Refining a nanobody against a Streptomyces dehydrogenase

The target is 3-hydroxybutyryl-CoA dehydrogenase from Streptomyces, possibly a single domain of it: MSRDIRRVGVVGGGQMGAGIAEVCARAGLDTVVCEVDAVAARDRVAASLDRAVERGKLTRAAARDALDRMVFSGSLEDLADRQLVVEAVVENADAKTEIFTALDKIVEAPDAVLASNTSSLPVELSAPTPWDR

The starting nanobody, numbered sequentially along its chain, is: DVQLVESGGGLVQPGGSLRLSCAASGDISSFPIMGWYRQAPGKQRELVATINSRGSTSYADSVKGRFTISRDNAKNTVYLQMNSLRPEDTAVYYCNAVRRSSSGGLKKYWGQGTLVTVSS

The predicted pose of the binder on its target:
């Protein structure tokens, strides 16, 4: 029996993490992105949403609403209340291990899901076209 | 219910400095994230700087080295110190605060904005 996932966290605001976060926010999820350069991560998402609006794939209002559901932070501690956290840092086993170890201590709900960017998200999402180059 | 009030905007010459203040109607030590956004006429709102409850900060590339965000929990106030101002910094500046709601989400609060004009 799955729970309704409404609060998502993403670790990493690079190309992959920004794309995952954008898809979650466009699907209506409350999304927190943890990235050291949090402002750059927001700019990356905003630029991607702008491109979707320019192509007629998304209204300006929907793009604004998606960004409004997102919070960008430099601290993993801001993921404490997330029901699902997706790790999307570069492919480095030591870095991923450090992040999962930290998340295990930070995320408060015992039934929260911690997933890698190579795992399926709880919502069935199509290929992340908005984040393709 | 949180109210945010910005102050400190005004007209300043290029190279000048301003300090923006954002006074909150509640204890800001309980707000995980606060920040400053800006919006020039006809432009989208952009994030300028963020600060979390532990003092961790992030800045837009266009303001790094010139702007400093800080928080004073005793005064329930967040500041943006703006140095070496340029005409491109002209915008309405908005304070933003994020609080966890009792229903389990994050709720954003916005101030009314304070105008900064950088012009000779």
């Amino acid at each position: 029996m799955s729970r309704d996932i409404r609060r998502v966290g993403v670790v990493g605001g690079g190309q992959m993490g920004a794309g995952i976060a954008e898809v979650c926010a466009r699907a209506g999820l409350d999304t927190v992105v943890c990235e050291v350069d949090a402002v750059a991560a927001r700019d990356r998402v905003a630029a991607s949403l702008d491109r979707a609006v320019e192509r007629g794939k998304l209204t300006r209002a929907a793009a604004r609403d998606a960004l409004d559901r997102m919070v960008f932070s430099g601290s993993l501690e801001d993921l404490a209340d997330r029901q699902l956290v997706v790790e999307a840092v570069v492919e480095n086993a030591d870095a991923k291990t450090e992040i999962f170890t930290a998340l295990d201590k930070i995320v408060e709900a015992p039934d929260a899901v911690l997933a890698s960017n190579t795992s399926s998200l709880p919502v069935e999402l199509s290929a992340p076209t908005p984040w393709d180059r | 219910d949180v109210q945010l009030v910005e102050s400190g905007g005004g007209l300043v010459q290029p190279g000048g400095s301003l300090r923006l203040s954002c006074a909150a109607s509640g204890d800001i030590s309980s707000f995980p994230i606060m920040g400053w956004y800006r919006q020039a006429p006809g432009k989208q709102r952009e994030l300028v700087a963020t600060i979390n409850s532990r003092g961790s900060t992030s800045y837009a590339d266009s303001v790094k080295g010139r702007f400093t965000i800080s928080r004073d929990n005793a005064k329930n106030t967040v500041y943006l110190q703006m140095n070496s101002l340029r005409p491109e910094d002209t915008a309405v500046y908005y304070c933003n605060a994020v609080r966890r709601s009792s229903s389990g989400g994050l709720k954003k609060y916005w101030g009314q904005g304070t105008l900064v004009t950088v012009s000779s």

All structures here are models of the target with its binder, and all binding outcomes are predicted from them rather than measured.

The first round makes the substitution Ser58Arg in the nanobody's CDR2, and predicted affinity decreases. Serine hydrogen-bonds to the backbone of target Ala38 and Val39, whereas the arginine variant cannot be placed reliably. A long side chain probably does not fit where a short hydroxyl reaches the main chain. The starting design remains the parent, the best design so far and the basis for the next substitution.

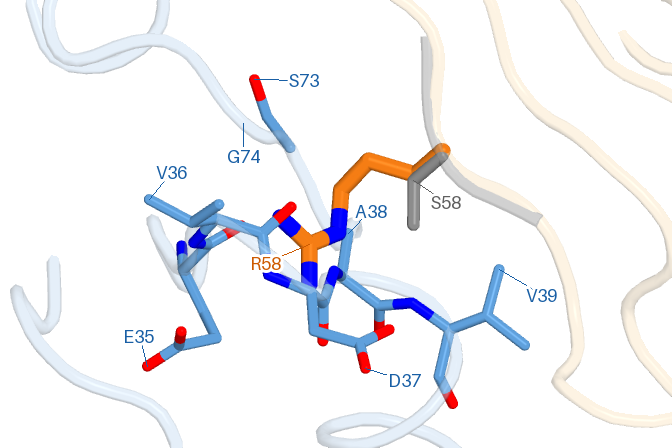
Ser58Arg overlaid on the parent's pose near target Asp37, Ala38 and Val39, with the old side chain gray, the new one orange and target residues blue. Here and below, any dashes link polar atoms that lie close in one sampled model; the text counts only contacts that most of the models share.

Round two tries Leu106Met in CDR3, which the calculation favors. Methionine keeps leucine's backbone hydrogen bond to target Asp30 and its packing against Val71, and also reaches target Asp78. Its longer, unbranched chain may follow this surface more closely. Elsewhere, binder Ser58 gains a hydrogen bond to target Asp37, and binder Asp61 no longer sits close to that like charge, although binder Lys108 loses its bond to the target's Asp68 backbone. The Met106 variant becomes the parent.

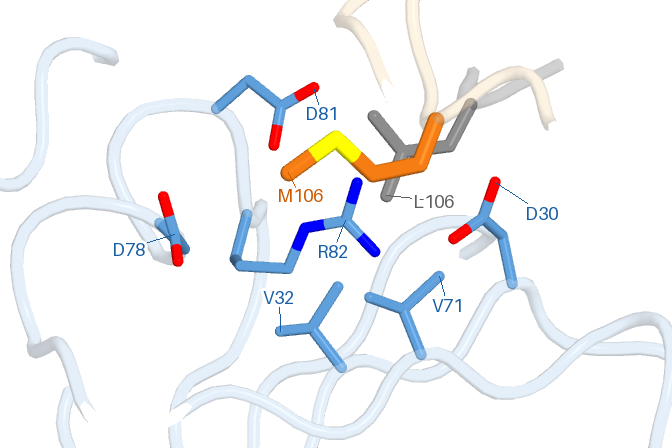
Leu106Met beside target Asp30, Val71 and Asp78.

With Pro32Gly in CDR1, predicted affinity decreases sharply. Proline only grazes target Asp78, yet the glycine variant has no dependable binding pose. So light a contact hardly explains the loss. Glycine may loosen the loop while offering no side-chain interaction in return. Proline stays.

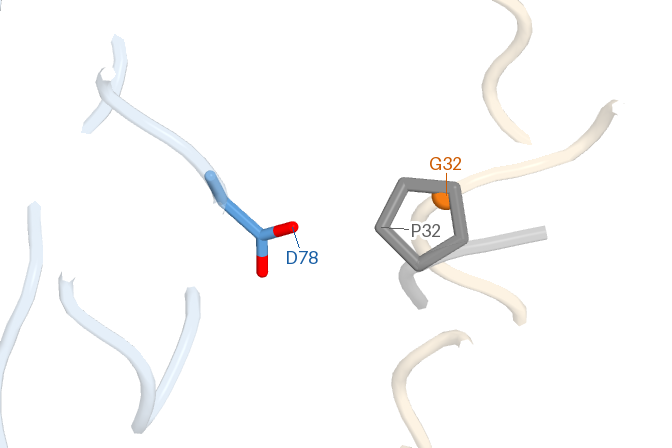
Pro32Gly next to target Asp78.

Tyr59Leu, in CDR2, leaves predicted affinity essentially unchanged. Both tyrosine and leucine merely brush target Asp37 and Val39, which suggests that the aromatic ring contributes little to the interface. The parent is kept.

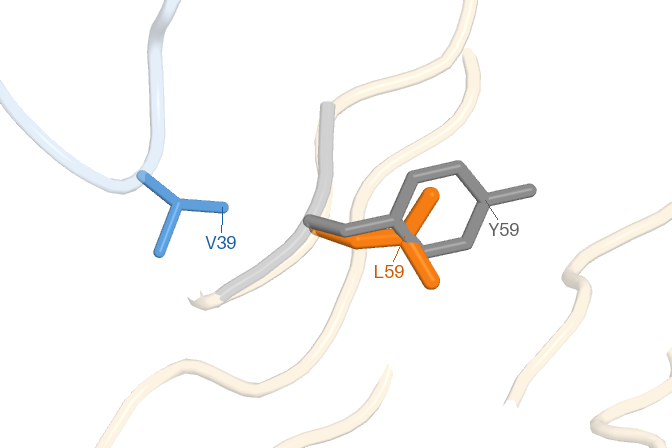
Tyr59Leu near target Val39.

Round five places Lys108Trp in CDR3, and the calculation strongly disfavors it. Lysine donates a hydrogen bond to the backbone of Met70, in a target strand, while tryptophan leaves the complex without a well-defined arrangement. A bulky, neutral ring is probably a poor stand-in for a flexible chain that delivers a charged amine to a backbone carbonyl. Lysine is retained.

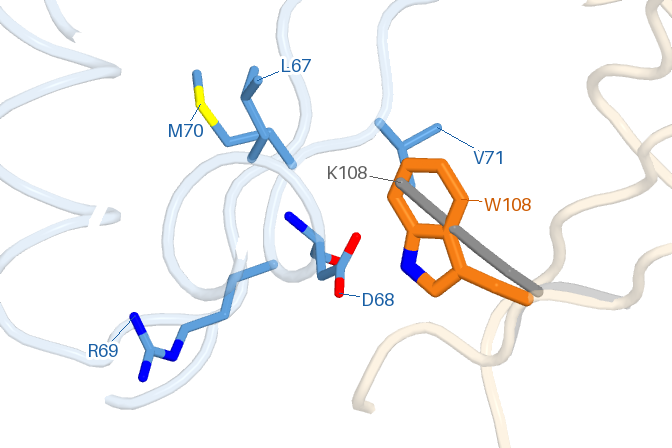
Lys108Trp overlaid on the parent's pose near target Asp68, Met70 and Val71.

Next comes Tyr59Ser, to which the calculation is about indifferent. Serine keeps the faint contact with target Val39 and drops the one with Asp37. Aromatic, aliphatic and small polar residues all fare similarly here, as expected at the rim of an interface. The parent still carries tyrosine.

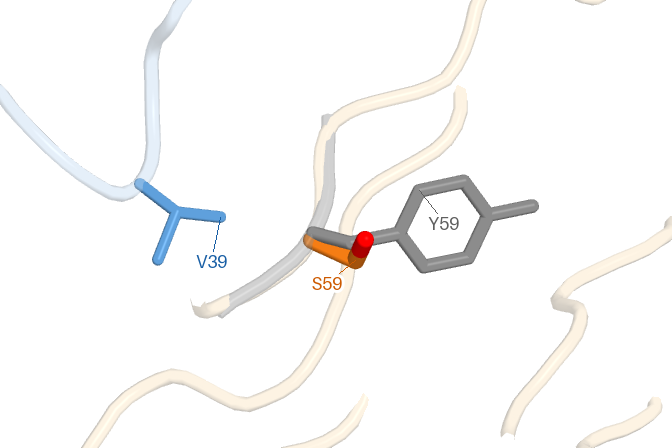
Tyr59Ser near target Val39.

For Ile33Asn in CDR1, predicted affinity decreases. In the parent, isoleucine rests against Ser73 on a target strand, but the model does not settle on a pose with asparagine. The likely cost is trading a nonpolar packing surface for an amide that needs hydrogen-bond partners once it leaves water. The substitution is dropped.

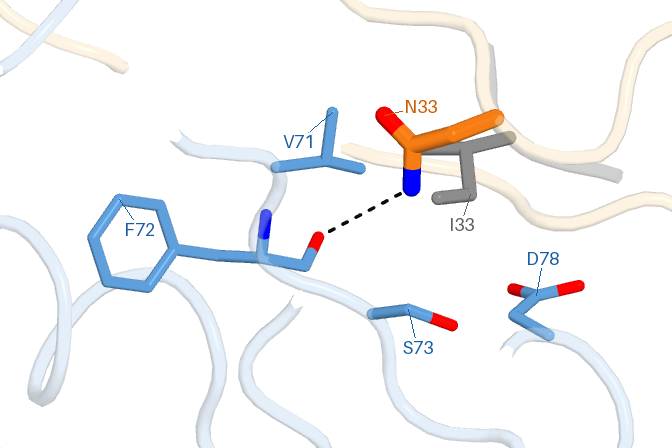
Ile33Asn beside target Val71, Phe72, Ser73 and Asp78.

Round eight, Ser58Ala in CDR2, is disfavored by the calculation. Serine now hydrogen-bonds to target Asp37 as well as to the backbone of Ala38 and Val39, and the alanine variant's placement is uncertain. Since alanine is essentially serine without its hydroxyl, small size alone seems insufficient at this position. Serine stays.

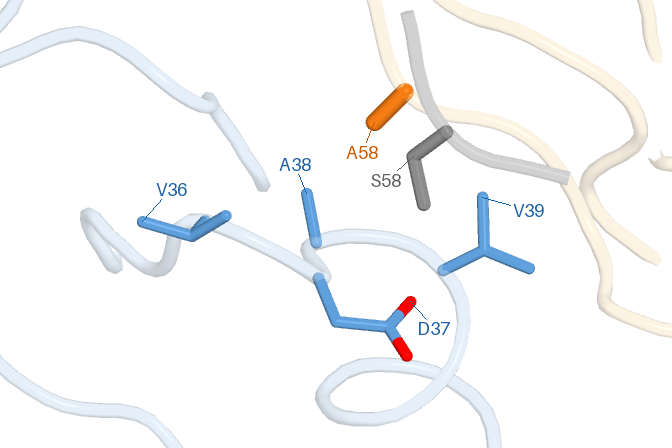
Ser58Ala near target Asp37, Ala38 and Val39.

Ser58Arg is then tried on the Met106 parent, and predicted affinity decreases steeply. Serine's bonds to target Asp37, Ala38 and Val39 again give way to an unreliable pose. Arginine could in principle pair with the aspartate, but a nearby opposite charge apparently cannot make up for poor fit. Taken with the alanine result, this points to a need for a residue that is both short and able to hydrogen-bond. The parent is unchanged.

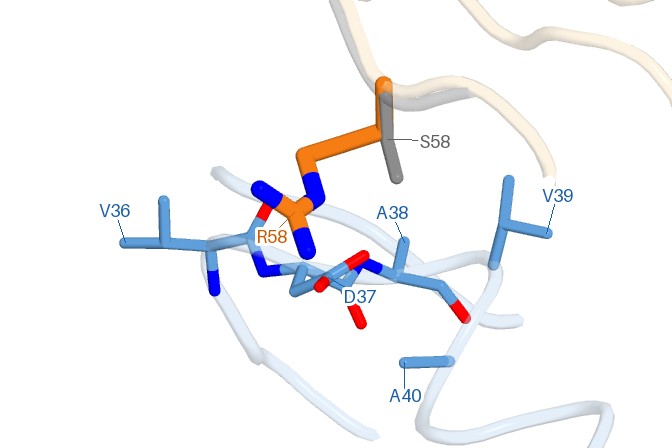
Ser58Arg overlaid on the Met106 parent's pose near target Asp37, Ala38 and Val39.

Round ten introduces Gly105Ser in CDR3, which the calculation disfavors. Glycine's backbone hydrogen-bonds to target Asp81, and no trustworthy pose emerges with serine. Serine has the same backbone groups, so the contact alone does not explain the result. The loop may need a bend that glycine adopts more easily, or it may lack room for a side chain. Glycine is kept.

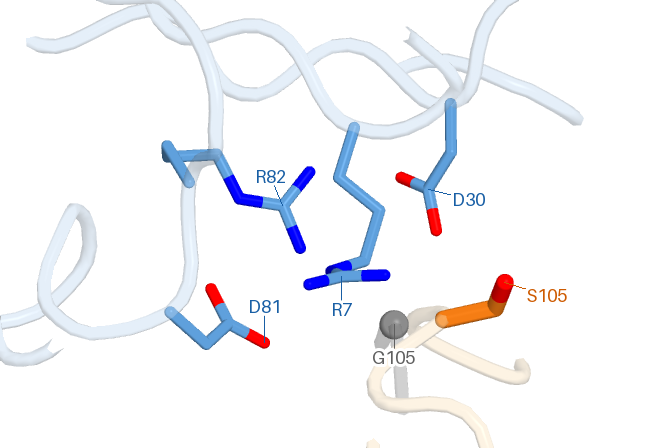
Gly105Ser among target Arg7, Asp30, Asp81 and Arg82.

When Lys108Arg is made in CDR3, predicted affinity decreases. Arginine keeps lysine's hydrogen bond to the target's Met70 backbone and adds one to the Asp68 backbone, while binder Arg54 comes to rest against target Glu77. However, the binder loses the hydrogen bonds from Gln44 to target Arg60 and from Ser58 to target Asp37, along with Met106's packing on target Asp78. Binder Asp61 also returns close to the like-charged Asp37. The larger charged group seems to shift the whole binder, so a local gain comes at a wider cost. Lysine remains.

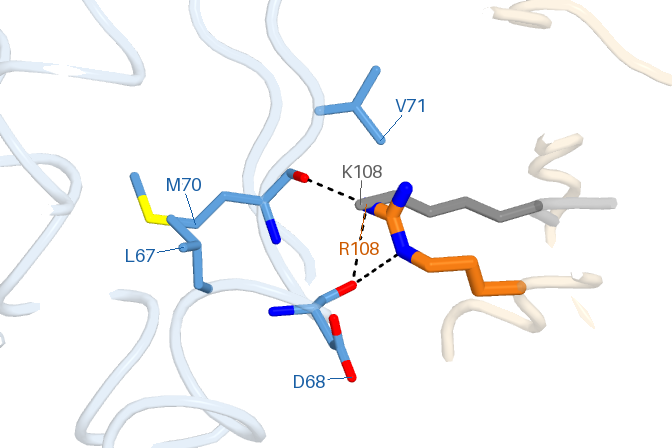
Lys108Arg beside target Leu67, Asp68, Met70 and Val71.

Thr50Asp, in the binder's CDR2, is heavily disfavored by the calculation. Threonine makes only glancing contact with target Ala38 and Val39, and with aspartate the binding pose becomes uncertain. A carboxylate is costly to shield from water, and these nonpolar neighbors offer it no countercharge, which may account for the drop. The substitution is not carried forward.

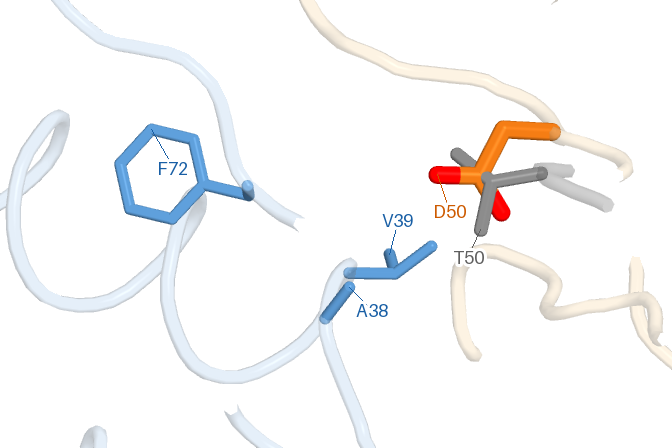
Thr50Asp near target Ala38, Val39 and Phe72.

Round thirteen tests Lys108Ala in CDR3, and predicted affinity decreases markedly. Alanine has no side-chain donor to replace lysine's bond to the target's Met70 backbone, and the model finds no convincing placement. Alanine and tryptophan both lose the charge and fare very poorly, while arginine at least keeps a defined pose. The site therefore appears to want a long, positive donor, with lysine fitting best. The parent stands.

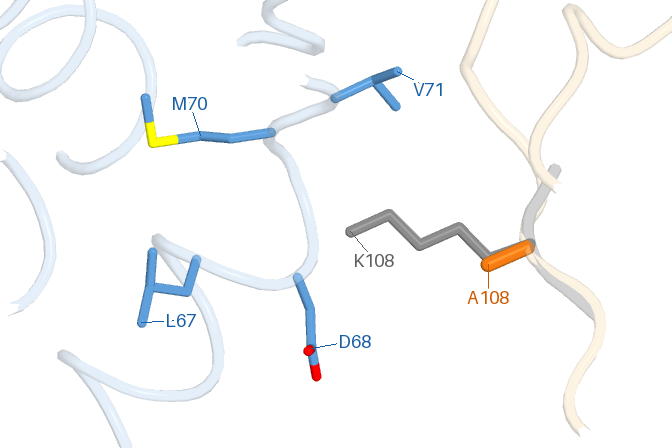
Lys108Ala overlaid on the parent's pose near target Asp68, Met70 and Val71.

With Arg54Gly in CDR2, predicted affinity increases greatly. Arginine forms a salt bridge with target Glu77, whereas glycine makes no persistent contact with the target. Elsewhere, binder Lys108 regains its hydrogen bond to the target's Asp68 backbone. These contacts do not readily explain so large a gain. An exposed salt bridge can be worth little, and glycine may let CDR2 relax or the binder seat more comfortably. This variant, with Gly54 and Met106, becomes the parent.

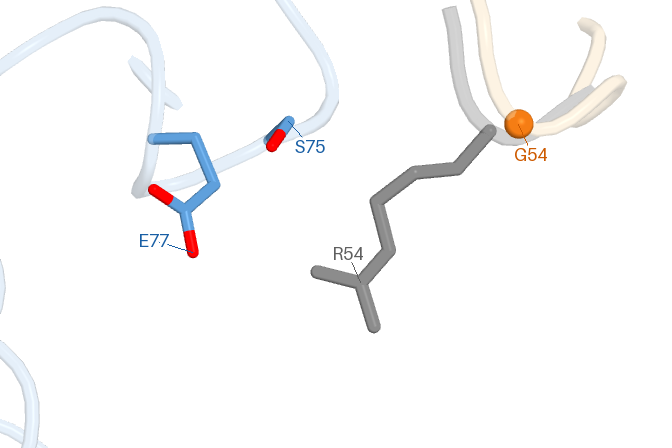
Arg54Gly near target Ser75 and Glu77.

Round fifteen makes Pro32Ser in CDR1, and the calculation favors it. Proline packs against target Asp78 in this parent, and serine turns that contact into a hydrogen bond, although binder Met106 loses its backbone bond to target Asp30. A hydroxyl is a natural partner for a carboxylate. Glycine, tried on an earlier parent, also removes the ring but has no hydroxyl, so the benefit plausibly comes from the new bond. Ser32 is carried forward.

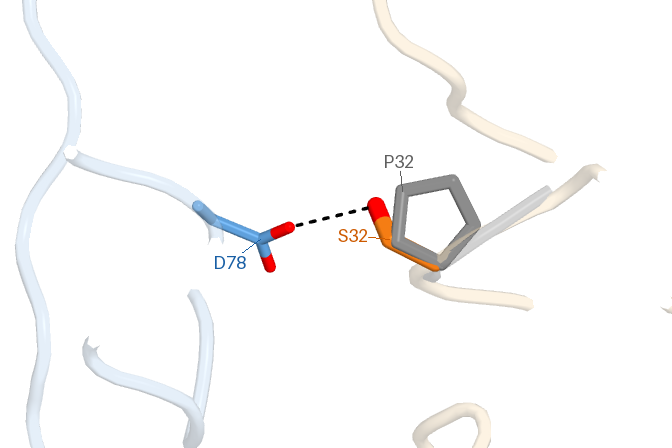
Pro32Ser next to target Asp78.

The best design overall combines Pro32Ser, Arg54Gly and Leu106Met. The calculation strongly favors it over the starting nanobody and models its interface with confidence.

Its sequence is: DVQLVESGGGLVQPGGSLRLSCAASGDISSFSIMGWYRQAPGKQRELVATINSGGSTSYADSVKGRFTISRDNAKNTVYLQMNSLRPEDTAVYYCNAVRRSSSGGMKKYWGQGTLVTVSS

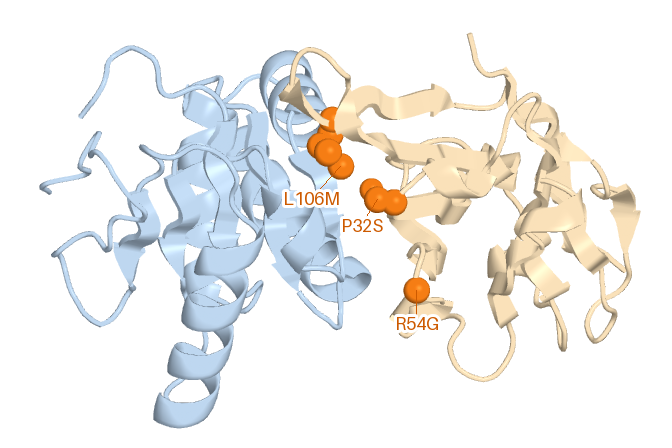
The whole final complex, with the target pale blue, the binder pale orange and the side chains that differ from the start as orange spheres.

Against this target, the predictions favor nonpolar packing along the strand containing Val71 and Ser73, flanked by well-placed hydrogen bonds. Binder Val98 and Met106 cover target Val71, with the flexible methionine extending to Asp78, and binder Ile33 rests on Ser73. Small hydroxyl side chains suit binder position 32, facing target Asp78, and position 58, facing Asp37 and the backbone of Ala38 and Val39. Lysine is preferred at binder position 108, where it reaches the target's Asp68 and Met70 backbone. Glycine is preferred at 105, whose backbone bonds to target Asp81, and at 54, even at the price of a salt bridge.

Other modeled contacts are not tested by substitution. Binder Arg100 lies against target Asp81 and forms a salt bridge with Glu108. In the framework, Tyr37, Arg45 and Leu47 engage target Arg42, Leu47 also meets Val39, and Gln44 packs against target Arg60.

Binder position 59 tolerates each residue tried. The predictions advise against glycine at 32, a polar amide at 33, a negative charge at 50, arginine or alanine at 58 and serine at 105. At 108 they argue most strongly against the uncharged alanine and tryptophan, and even the conservative change to arginine is disfavored.